# Mutations in a minibinder against a TIGR02646 family protein

The target, a TIGR02646 family protein from Gammaproteobacteria (possibly just one domain of it): MKKINKLIEPVALTQYRSQPTAIYDGPDFTTVKDDIRQKLLEEQGHLCAYCMARIKIGNMKVEHFAPQSLFPIQQLQYSNMLGCCKGNEGSPKPSHTCDTKKGNLILKYSPSISTHHIDSRVTYSGSGRILSRSEDFDSQLNTVLNLNQSRLKENRVAALEAVVADLGRKQGTRTKTEIQQYIAKYSSRDRNNKFHNYYGYILFDLQKRLKRAPQ

The starting binder, 91 residues long: NKKVDKIKEEVKKLFKRIFILFRKIKANPKSKEAKEALKIIKKLLKRLEFKKKQYKKYIDNDINEAFLEVFKADLKLAKEIAEELEKKVNQ

Co-folded model of the target and the binder:
């Protein structure tokens, strides 16, 4: 999970919200929702806000951080919206993740609220587990979001193993400068404006390697 | 805690009523009904402030504090919308 810097909302959403009949998924919302999805993809580098799996138009959900059922006043607030994966929606409930698992529950920290400092709340293990020093948020990563579901752990590990293999192509120990080049690469978007999937885990590992690397 | 759950349910109902009244005002802001709806909204916002204080009294863990943070943000937004709509009512 990594910090999301919210962009300016779509003009179509601004215009829709001014209407007296405006309601989420209400009349004339379909094209507005498409514009919302495009903006969420843009600001999130085409990654799920929670698990950081690849998302795209036709294979994503719009998540409300403050759930609509409890907080209908925020239903059209762009700052309350996140792009999420489908979280195994068609599979048995124990496999559900992200928005699909969360439902109407409330998370302690949001990746899109700058005062929550999401980048400092999340750590990882070598086995691909996502963790938090906040006991309550650590529990929520497992219970509310199910982010340590075996498939997600395996996918995080596989993404990191490819990077580690690339680091090991050259003989000898990687220097701080060489690791900094990898950190710069995986901190950046590609030519299609995308982040690498699971780049939060990749960067966490690269930062640990940087600390122990020789000059 | 049954008291915390009752407060959450009351808060949900109050925000839902305010949302419905906002839509009424937006539909016809110069009507007598819009002026009355605005008065009701102001009373409901005061009740939400009281429910916020009650909720603080009963929360004992960090998960319940997450609800309070979202509740505070929603209440702030509701007050801002009410102020905007009051200007339209009074034009």
């Amino acid at each position: 999970m990594k910090k999301i810097n919210k962009l300016i909302e779509p003009v179509a959403l601004t215009q829709y919200r001014s209407q007296p009949t405006a309601i989420y998924d209400g009349p004339d919302f379909t094209t507005v929702k498409d514009d919302i999805r495009q903006k969420l993809l843009e600001e999130q580098g085409h990654l799920c806000a929670y698990c950081m799996a690849r998302i795209k138009i036709g294979n994503m959900k719009v998540e409300h951080f403050a759930p609509q059922s409890l907080f209908p006043i925020q239903q059209l607030q762009y700052s309350n919206m996140l792009g999420c994966c489908k979280g195994n929606e068609g599979s048995p409930k124990p496999s559900h993740t992200c928005d699909t698992k969360k439902g109407n529950l409330i998370l302690k920290y949001s990746p899109s609220i700058s005062t929550h400092h999401i980048d400092s709340r999340v750590t990882y293990s070598g086995s691909g587990r996502i963790l938090s020093r906040s006991e309550d948020f650590d529990s929520q990563l497992n219970t509310v979001l199910n982010l340590n579901q075996s498939r997600l752990k395996e996918n995080r590990v596989a993404a990191l193993e490819a990077v580690v293999a690339d680091l090991g192509r050259k003989q000898g120990t990687r220097t701080k400068t060489e690791i900094q080049q990898y950190i710069a690469k995986y901190s950046s978007r590609d030519r299609n404006n995308k982040f690498h999937n699971y780049y939060g885990y990749i960067l966490f590992d690269l930062q640990k390697r940087l600390k122990r690397a020789p000059q | 805690n049954k008291k915390v759950d009752k407060i959450k349910e009351e808060v949900k109902k109050l925000f839902k009523r305010i949302f419905i009244l906002f839509r009424k005002i937006k539909a016809n802001p110069k009507s007598k009904e819009a002026k009355e709806a605005l008065k009701i909204i102001k009373k409901l916002l005061k009740r939400l402030e009281f429910k916020k204080k009650q909720y603080k009294k009963y929360i004992d863990n960090d998960i319940n504090e997450a609800f309070l943070e979202v509740f505070k943000a929603d209440l702030k937004l509701a007050k801002e919308i009410a102020e905007e709509l009051e200007k339209k009512v009074n034009q």

The site centers on the target's Leu70 to Gln77, where a loop runs into a helix. The binder's first helix also reaches target Pro20 and Ile23, and its third reaches target Ala66, Ile106, Lys108, His116 and Asp136. All structures and binding effects here are model predictions, not experimental findings.

Mutations are always in the binder. Each mutant is made from, and compared with, the reference: the best design so far.

1. What does changing phenylalanine 50 to asparagine do? Computed binding stays about level, and the reference stands. Neither side chain, on helix 2, keeps contact with the target. Elsewhere, binder Phe19, Ile63 and Phe67 lose touch with target Ile23, Asp136 and Ile106, respectively, so these contacts can apparently lapse at little cost.

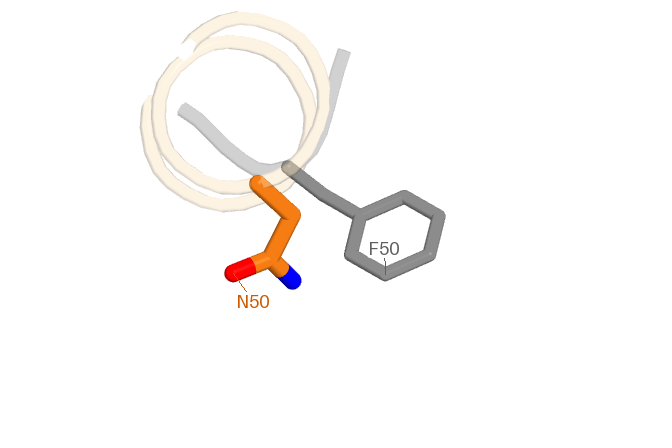
Phenylalanine 50 to asparagine, with the old side chain gray and the new one orange; target residues, blue in the close-ups, are too distant to appear here. Throughout, dashed lines are the polar contacts of just the one model drawn; the text follows the consensus of the predictions, so the two can differ.

2. How does alanine 66 to asparagine fare? It is predicted to diminish binding sharply. On helix 3, the alanine only grazes target Ile106, Leu107 and Lys108. Asparagine presses against them, while binder Asp62 loses its packing with target Lys108 and Asp136 and its backbone hydrogen bond to Asp136. The larger side chain may wedge this part of the helix away.

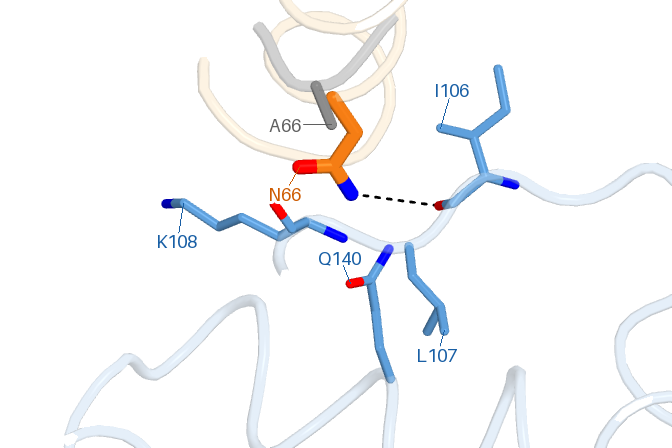
Alanine 66 to asparagine, beside target Ile106, Leu107, Lys108 and Gln140.

3. What follows from phenylalanine 22 to glutamate together with phenylalanine 71 to proline? The mutant ranks far worse, and the model cannot place it reliably. In the reference, binder Phe22 on helix 1 rests on target Ile73, and binder Phe71 on helix 3 brushes the target's own Phe71. A charge is a poor partner for isoleucine, and proline tends to break helices, so either mutation could be responsible.

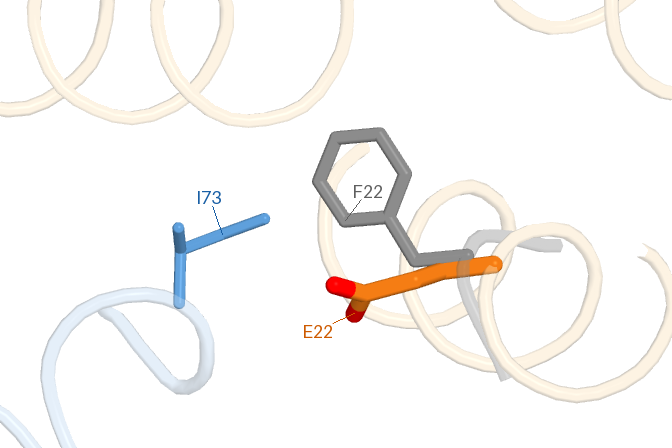
Phenylalanine 22 to glutamate near target Ile73, with the mutant laid onto the reference pose.

4. Where does phenylalanine 19 to threonine rank? Far below the reference. From helix 1, the ring lies against target Ile23, Pro72, Ile73 and Gln75. Threonine misses Ile23 and only skims the rest, and binder Asp74 stops packing against target Gln74. A short side chain probably leaves this largely nonpolar patch underfilled.

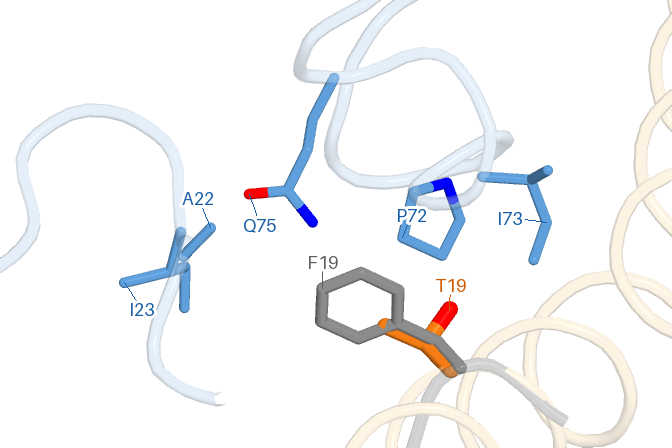
Phenylalanine 19 to threonine, with target Ala22, Ile23, Pro72, Ile73 and Gln75.

5. And phenylalanine 19 to serine? Computed binding goes down. Of the ring's partners, serine keeps only target Pro72, which again suggests too little reach. The contacts do not explain why the smaller serine costs less than threonine.

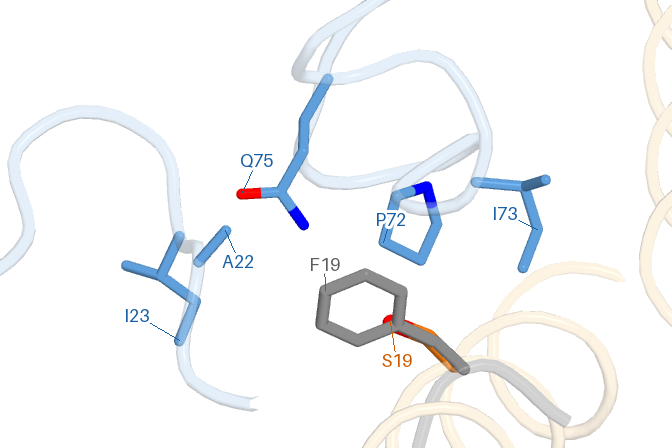
Phenylalanine 19 to serine, with target Ala22, Ile23, Pro72, Ile73 and Gln75.

6. What is the effect of alanine 66 to isoleucine? It is predicted to destabilize the complex severely. Isoleucine leans on target Ile106 and Lys108, but binder Asp62 again loses its packing with Lys108 and its backbone hydrogen bond to target Asp136. Since polar and nonpolar replacements both suffer, size is the likely problem.

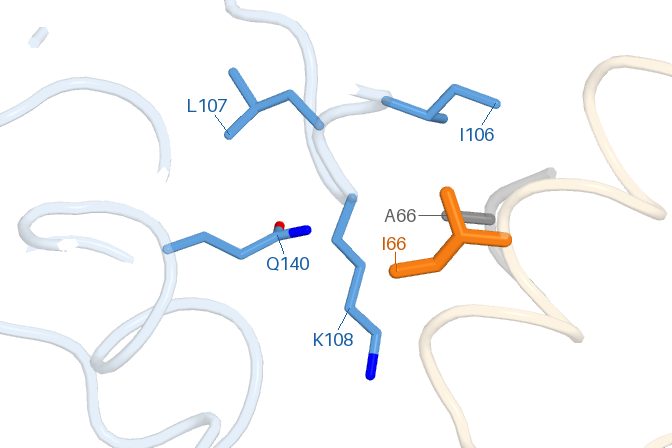
Alanine 66 to isoleucine, beside target Ile106, Leu107, Lys108 and Gln140.

7. How do lysine 16 to isoleucine and valine 70 to tryptophan perform as a pair? They score below the reference. Position 16, on helix 1, hardly meets target Pro72 with either side chain. On helix 3, valine sits against target Ala66 and Phe71, and tryptophan extends this to Phe65, Gln74 and Ile113. Meanwhile binder Asp74 loses its packing with target Gln74. The bulky ring may crowd its neighbors, though its effect is not separated from that of the other mutation.

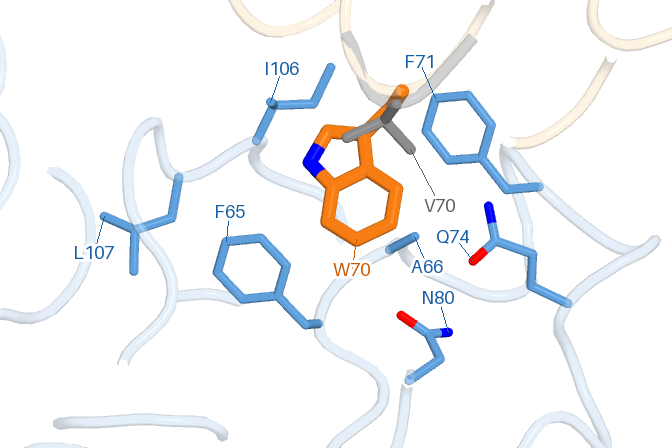
Valine 70 to tryptophan, among target Phe65, Ala66, Phe71, Gln74, Asn80, Ile106 and Leu107.

8. What comes of glutamate 36 to lysine plus lysine 43 to leucine? The pair is predicted to boost binding, and this mutant becomes the reference. Both positions lie on helix 2, with no lasting target contact before or after, so their contacts do not explain the gain. An effect on the binder's own fold is possible, and neither mutation can be credited alone.

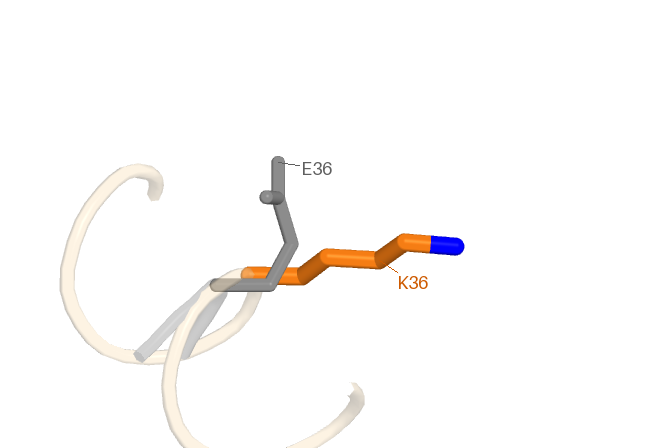
Glutamate 36 to lysine, with no target residue near enough to draw.

9. What happens with lysine 26 to tryptophan and alanine 66 to glutamate? Computed binding drops steeply. Tryptophan, on helix 1, meets target Pro20 just as lysine does. Glutamate fills in against target Ile106, Leu107 and Lys108 and hydrogen bonds to Gln140. However, binder Asp62 loses its packing and backbone hydrogen bond with target Asp136, and binder Ile63 loses the contact with Gln140 that it has in the current reference. This resembles the earlier crowding at 66, although the tryptophan may contribute.

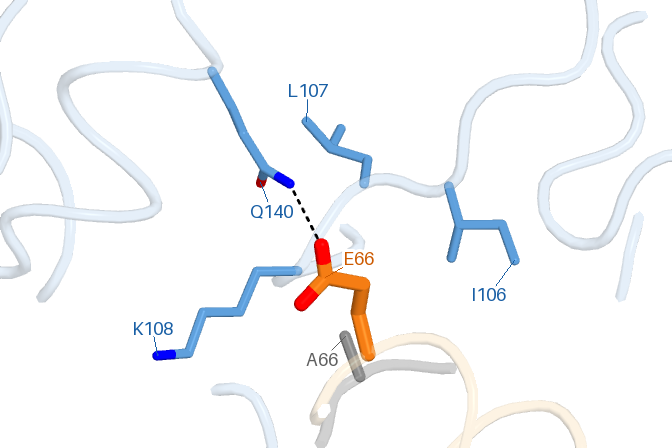
Alanine 66 to glutamate, beside target Ile106, Leu107, Lys108 and Gln140.

10. How does isoleucine 63 to phenylalanine compare? It ranks worse. On helix 3, isoleucine touches target Asp136 and Gln140, whereas phenylalanine keeps only Asp136. Binder Ala66 also comes to rest against target Lys108. The flat ring may fit this spot less well than a branched aliphatic chain.

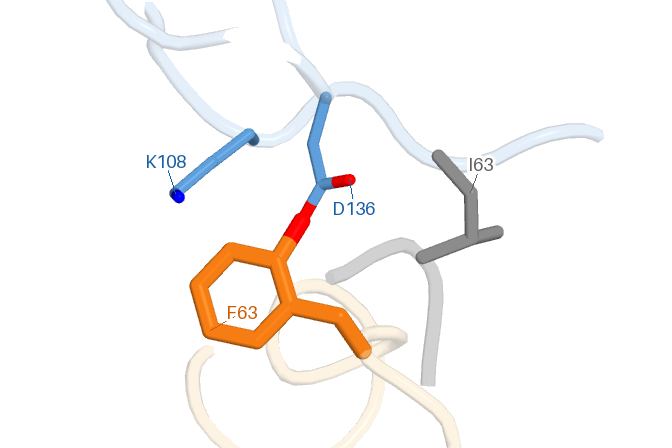
Isoleucine 63 to phenylalanine near target Lys108 and Asp136, with the old binder laid onto the new pose.

11. What about lysine 26 to tyrosine with isoleucine 63 to asparagine? The mutant scores far below the reference. Tyrosine preserves the contact with target Pro20. Asparagine trades packing against target Asp136 and Gln140 for a hydrogen bond to Asp136, and binder Ile18 comes off target Ile73. A hydrogen bond that competes with water may not repay the lost packing, but the two mutations are not tested apart.

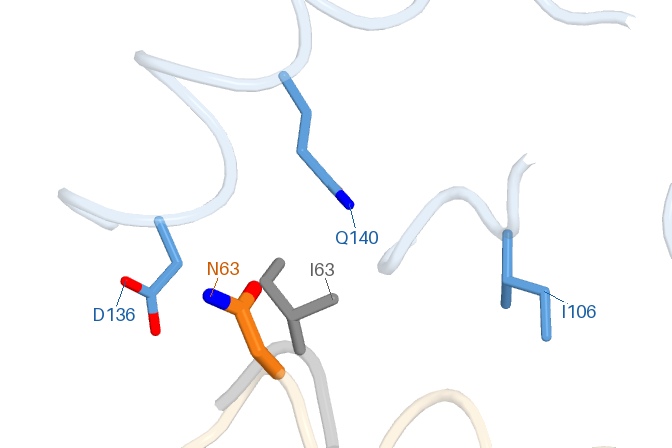
Isoleucine 63 to asparagine, with target Ile106, Asp136 and Gln140.

12. What does isoleucine 81 to phenylalanine bring? It is predicted to diminish binding. On helix 3, isoleucine just reaches target Ile73, while phenylalanine makes full contact with it. Binder Lys26 also gains hydrogen bonds to the backbone of target Arg17 and Gln19. These additions leave the decline unexplained: more contact need not mean a better design.

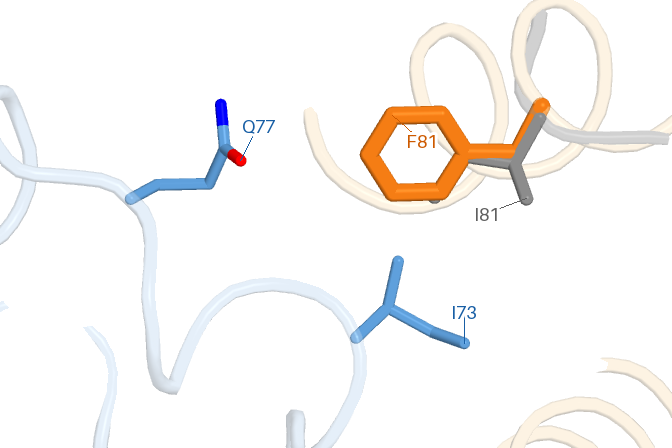
Isoleucine 81 to phenylalanine, near target Ile73 and Gln77.

13. Where do phenylalanine 19 to arginine and aspartate 74 to glutamate leave the design? It ranks about the same, and the reference is kept. Arginine's long chain retains target Ile23, Pro72 and Gln75, though not Ile73. On helix 3, glutamate keeps aspartate's contact with target Phe71 and hydrogen bond to Gln74, and adds hydrogen bonds to the backbone of Ile73 and Gln74. Binder Phe15 shifts from target Phe71 and Ile73 to Pro72, and binder Ile18 leaves Ile73. Both mutations may be tolerated, or one may offset the other.

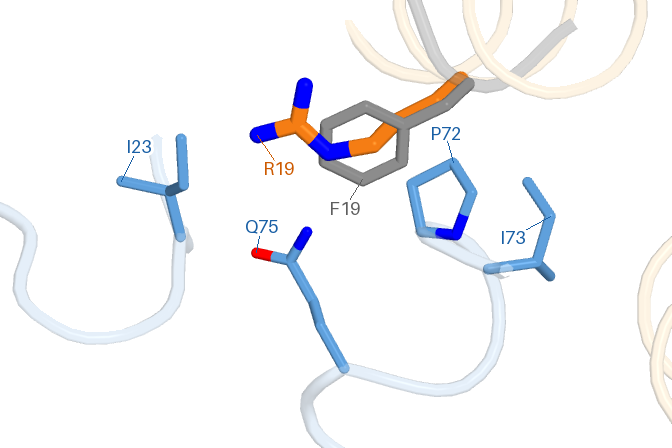
Phenylalanine 19 to arginine, with target Ile23, Pro72, Ile73 and Gln75.

14. What results from phenylalanine 19 to valine alongside arginine 23 to isoleucine? The combination is predicted to destabilize the complex. Valine holds target Pro72 and Ile73 but falls short of Ile23 and Gln75. One helical turn along, binder Arg23 touches target Ile23 and hydrogen bonds to the backbone of Thr21, whereas its replacement simply lies against Thr21. Either the shorter reach at 19 or the missing hydrogen bond could account for the loss.

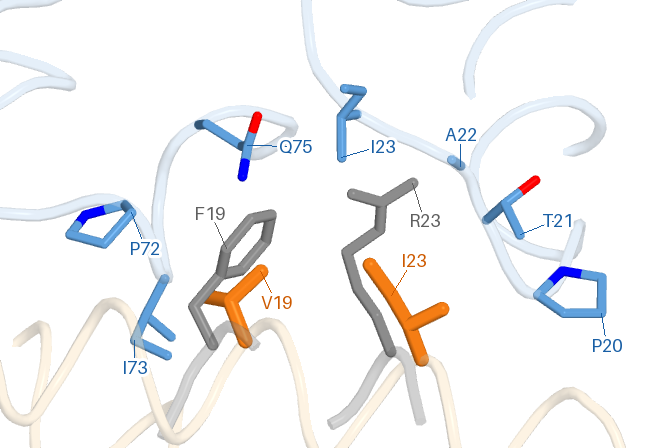
Phenylalanine 19 to valine and arginine 23 to isoleucine, with target Pro20 to Ile23, Pro72, Ile73 and Gln75.

15. How does the model judge alanine 66 to arginine? It ranks far worse. Arginine runs along target Ile106, Leu107 and Lys108 and hydrogen bonds to His116. Yet binder Asp62 loses its backbone hydrogen bond to target Asp136, as it does with every larger residue tried at 66. Binder Phe15 and Ile18 also lose target Phe71 and Ile73, respectively. Lack of room seems to outweigh side-chain chemistry here.

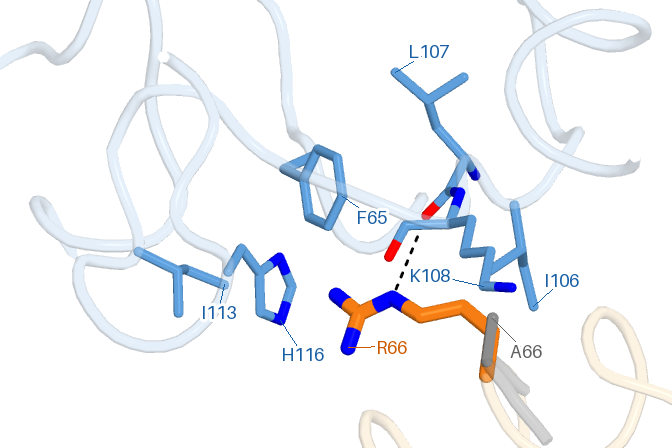
Alanine 66 to arginine, among target Phe65, Ile106, Leu107, Lys108, Ile113 and His116.

16. What does phenylalanine 71 to serine do? Computed binding goes down. Both side chains make only glancing contact with target Phe71, so the interface offers no clear reason. The binder's ring may support its own fold, which would also fit the result for the proline-containing mutant.

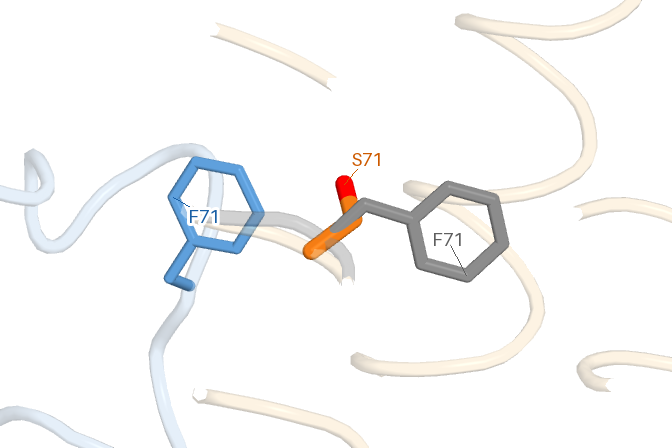
Binder phenylalanine 71 to serine, next to target Phe71.

17. How does valine 70 to leucine fare? It is predicted to stabilize the complex, and the mutant becomes the reference. Leucine keeps valine's contacts with target Ala66 and Phe71, extends to Phe65 and Ile106, and gains a backbone hydrogen bond with Gln74. Binder Asp74 adds a hydrogen bond to the backbone of target Ile73, while binder Lys12 and Phe15 gain target Ser69 and Pro72, respectively. Leucine seems to fill this hydrophobic pocket without the crowding that tryptophan may cause.

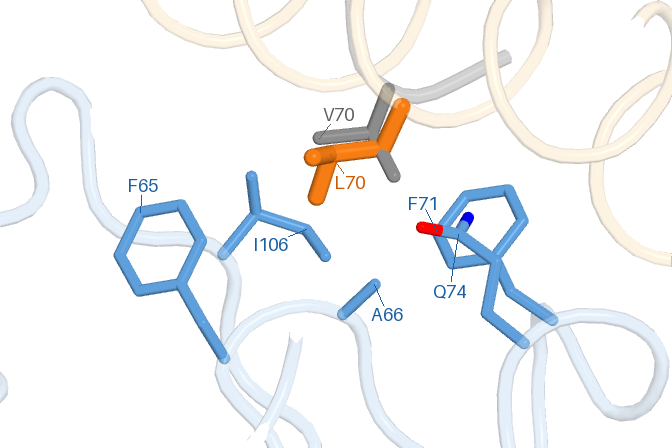
Valine 70 to leucine, among target Phe65, Ala66, Phe71, Gln74 and Ile106.

18. What is the effect of alanine 27 to valine combined with aspartate 74 to leucine? The mutant scores far below the reference and docks differently. Binder Ala27, on helix 1, brushes target Pro20, while valine has no stable partner. Binder Asp74 lies against target Phe71, Ile73 and Gln74, hydrogen bonding to the backbone of the latter two and to the Gln74 side chain. Leucine's side chain cannot make such bonds and ends up faintly touching target Ala165. Losing this polar anchor plausibly changes the pose, though the valine may share responsibility.

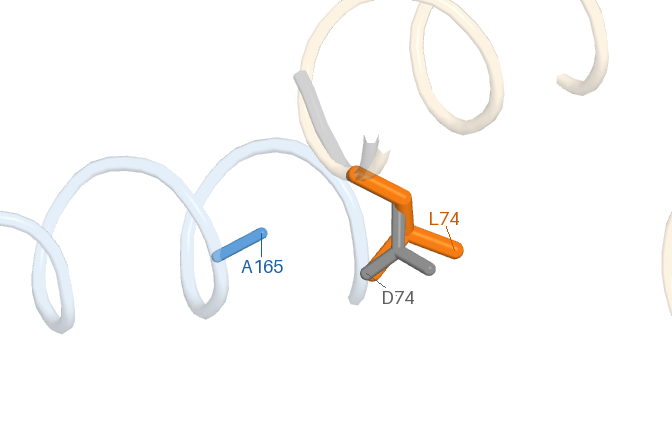
Aspartate 74 to leucine near target Ala165, with the old binder laid onto the new pose.

The best design overall is mutant 17, which carries glutamate 36 to lysine, lysine 43 to leucine and valine 70 to leucine. It ranks better than the start, and its predicted interface is confident.

Its sequence: NKKVDKIKEEVKKLFKRIFILFRKIKANPKSKEAKKALKIIKLLLKRLEFKKKQYKKYIDNDINEAFLELFKADLKLAKEIAEELEKKVNQ

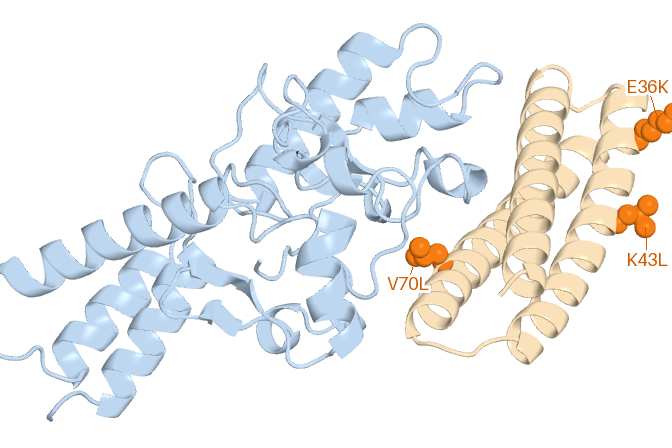
The final complex, with the target pale blue, the binder pale orange and the side chains that differ from the start as orange spheres.

The predictions favor a binder that surrounds target Phe71, Pro72 and Ile73 with nonpolar side chains. Binder Phe15, Ile18, Phe19, Phe22, Phe67, Leu77 and Ala78 provide that cover, though most are not tested individually. Position 19 appears to need length: phenylalanine serves, arginine holds level when paired with glutamate at 74, and every mutant with a short residue there ranks worse. At 70, the favored residue is leucine, a medium aliphatic chain that reaches target Phe65 and Ile106.

Polar contacts border this patch. The predictions favor a carboxylate at binder position 74, hydrogen bonding to target Gln74 and the nearby backbone. The final design also has a salt bridge from binder Asp62 to target Lys108, and hydrogen bonds from binder Arg23 to the target's Thr21 backbone and from binder Glu69 to target His116.

Above all, the predictions favor keeping binder position 66 as small as alanine. They also favor retaining binder Ile63 and Phe71, and they argue against phenylalanine at 81 and, less certainly, tryptophan at 70 or leucine at 74. Extra bulk or a new hydrogen bond is best avoided where it displaces contacts already in place.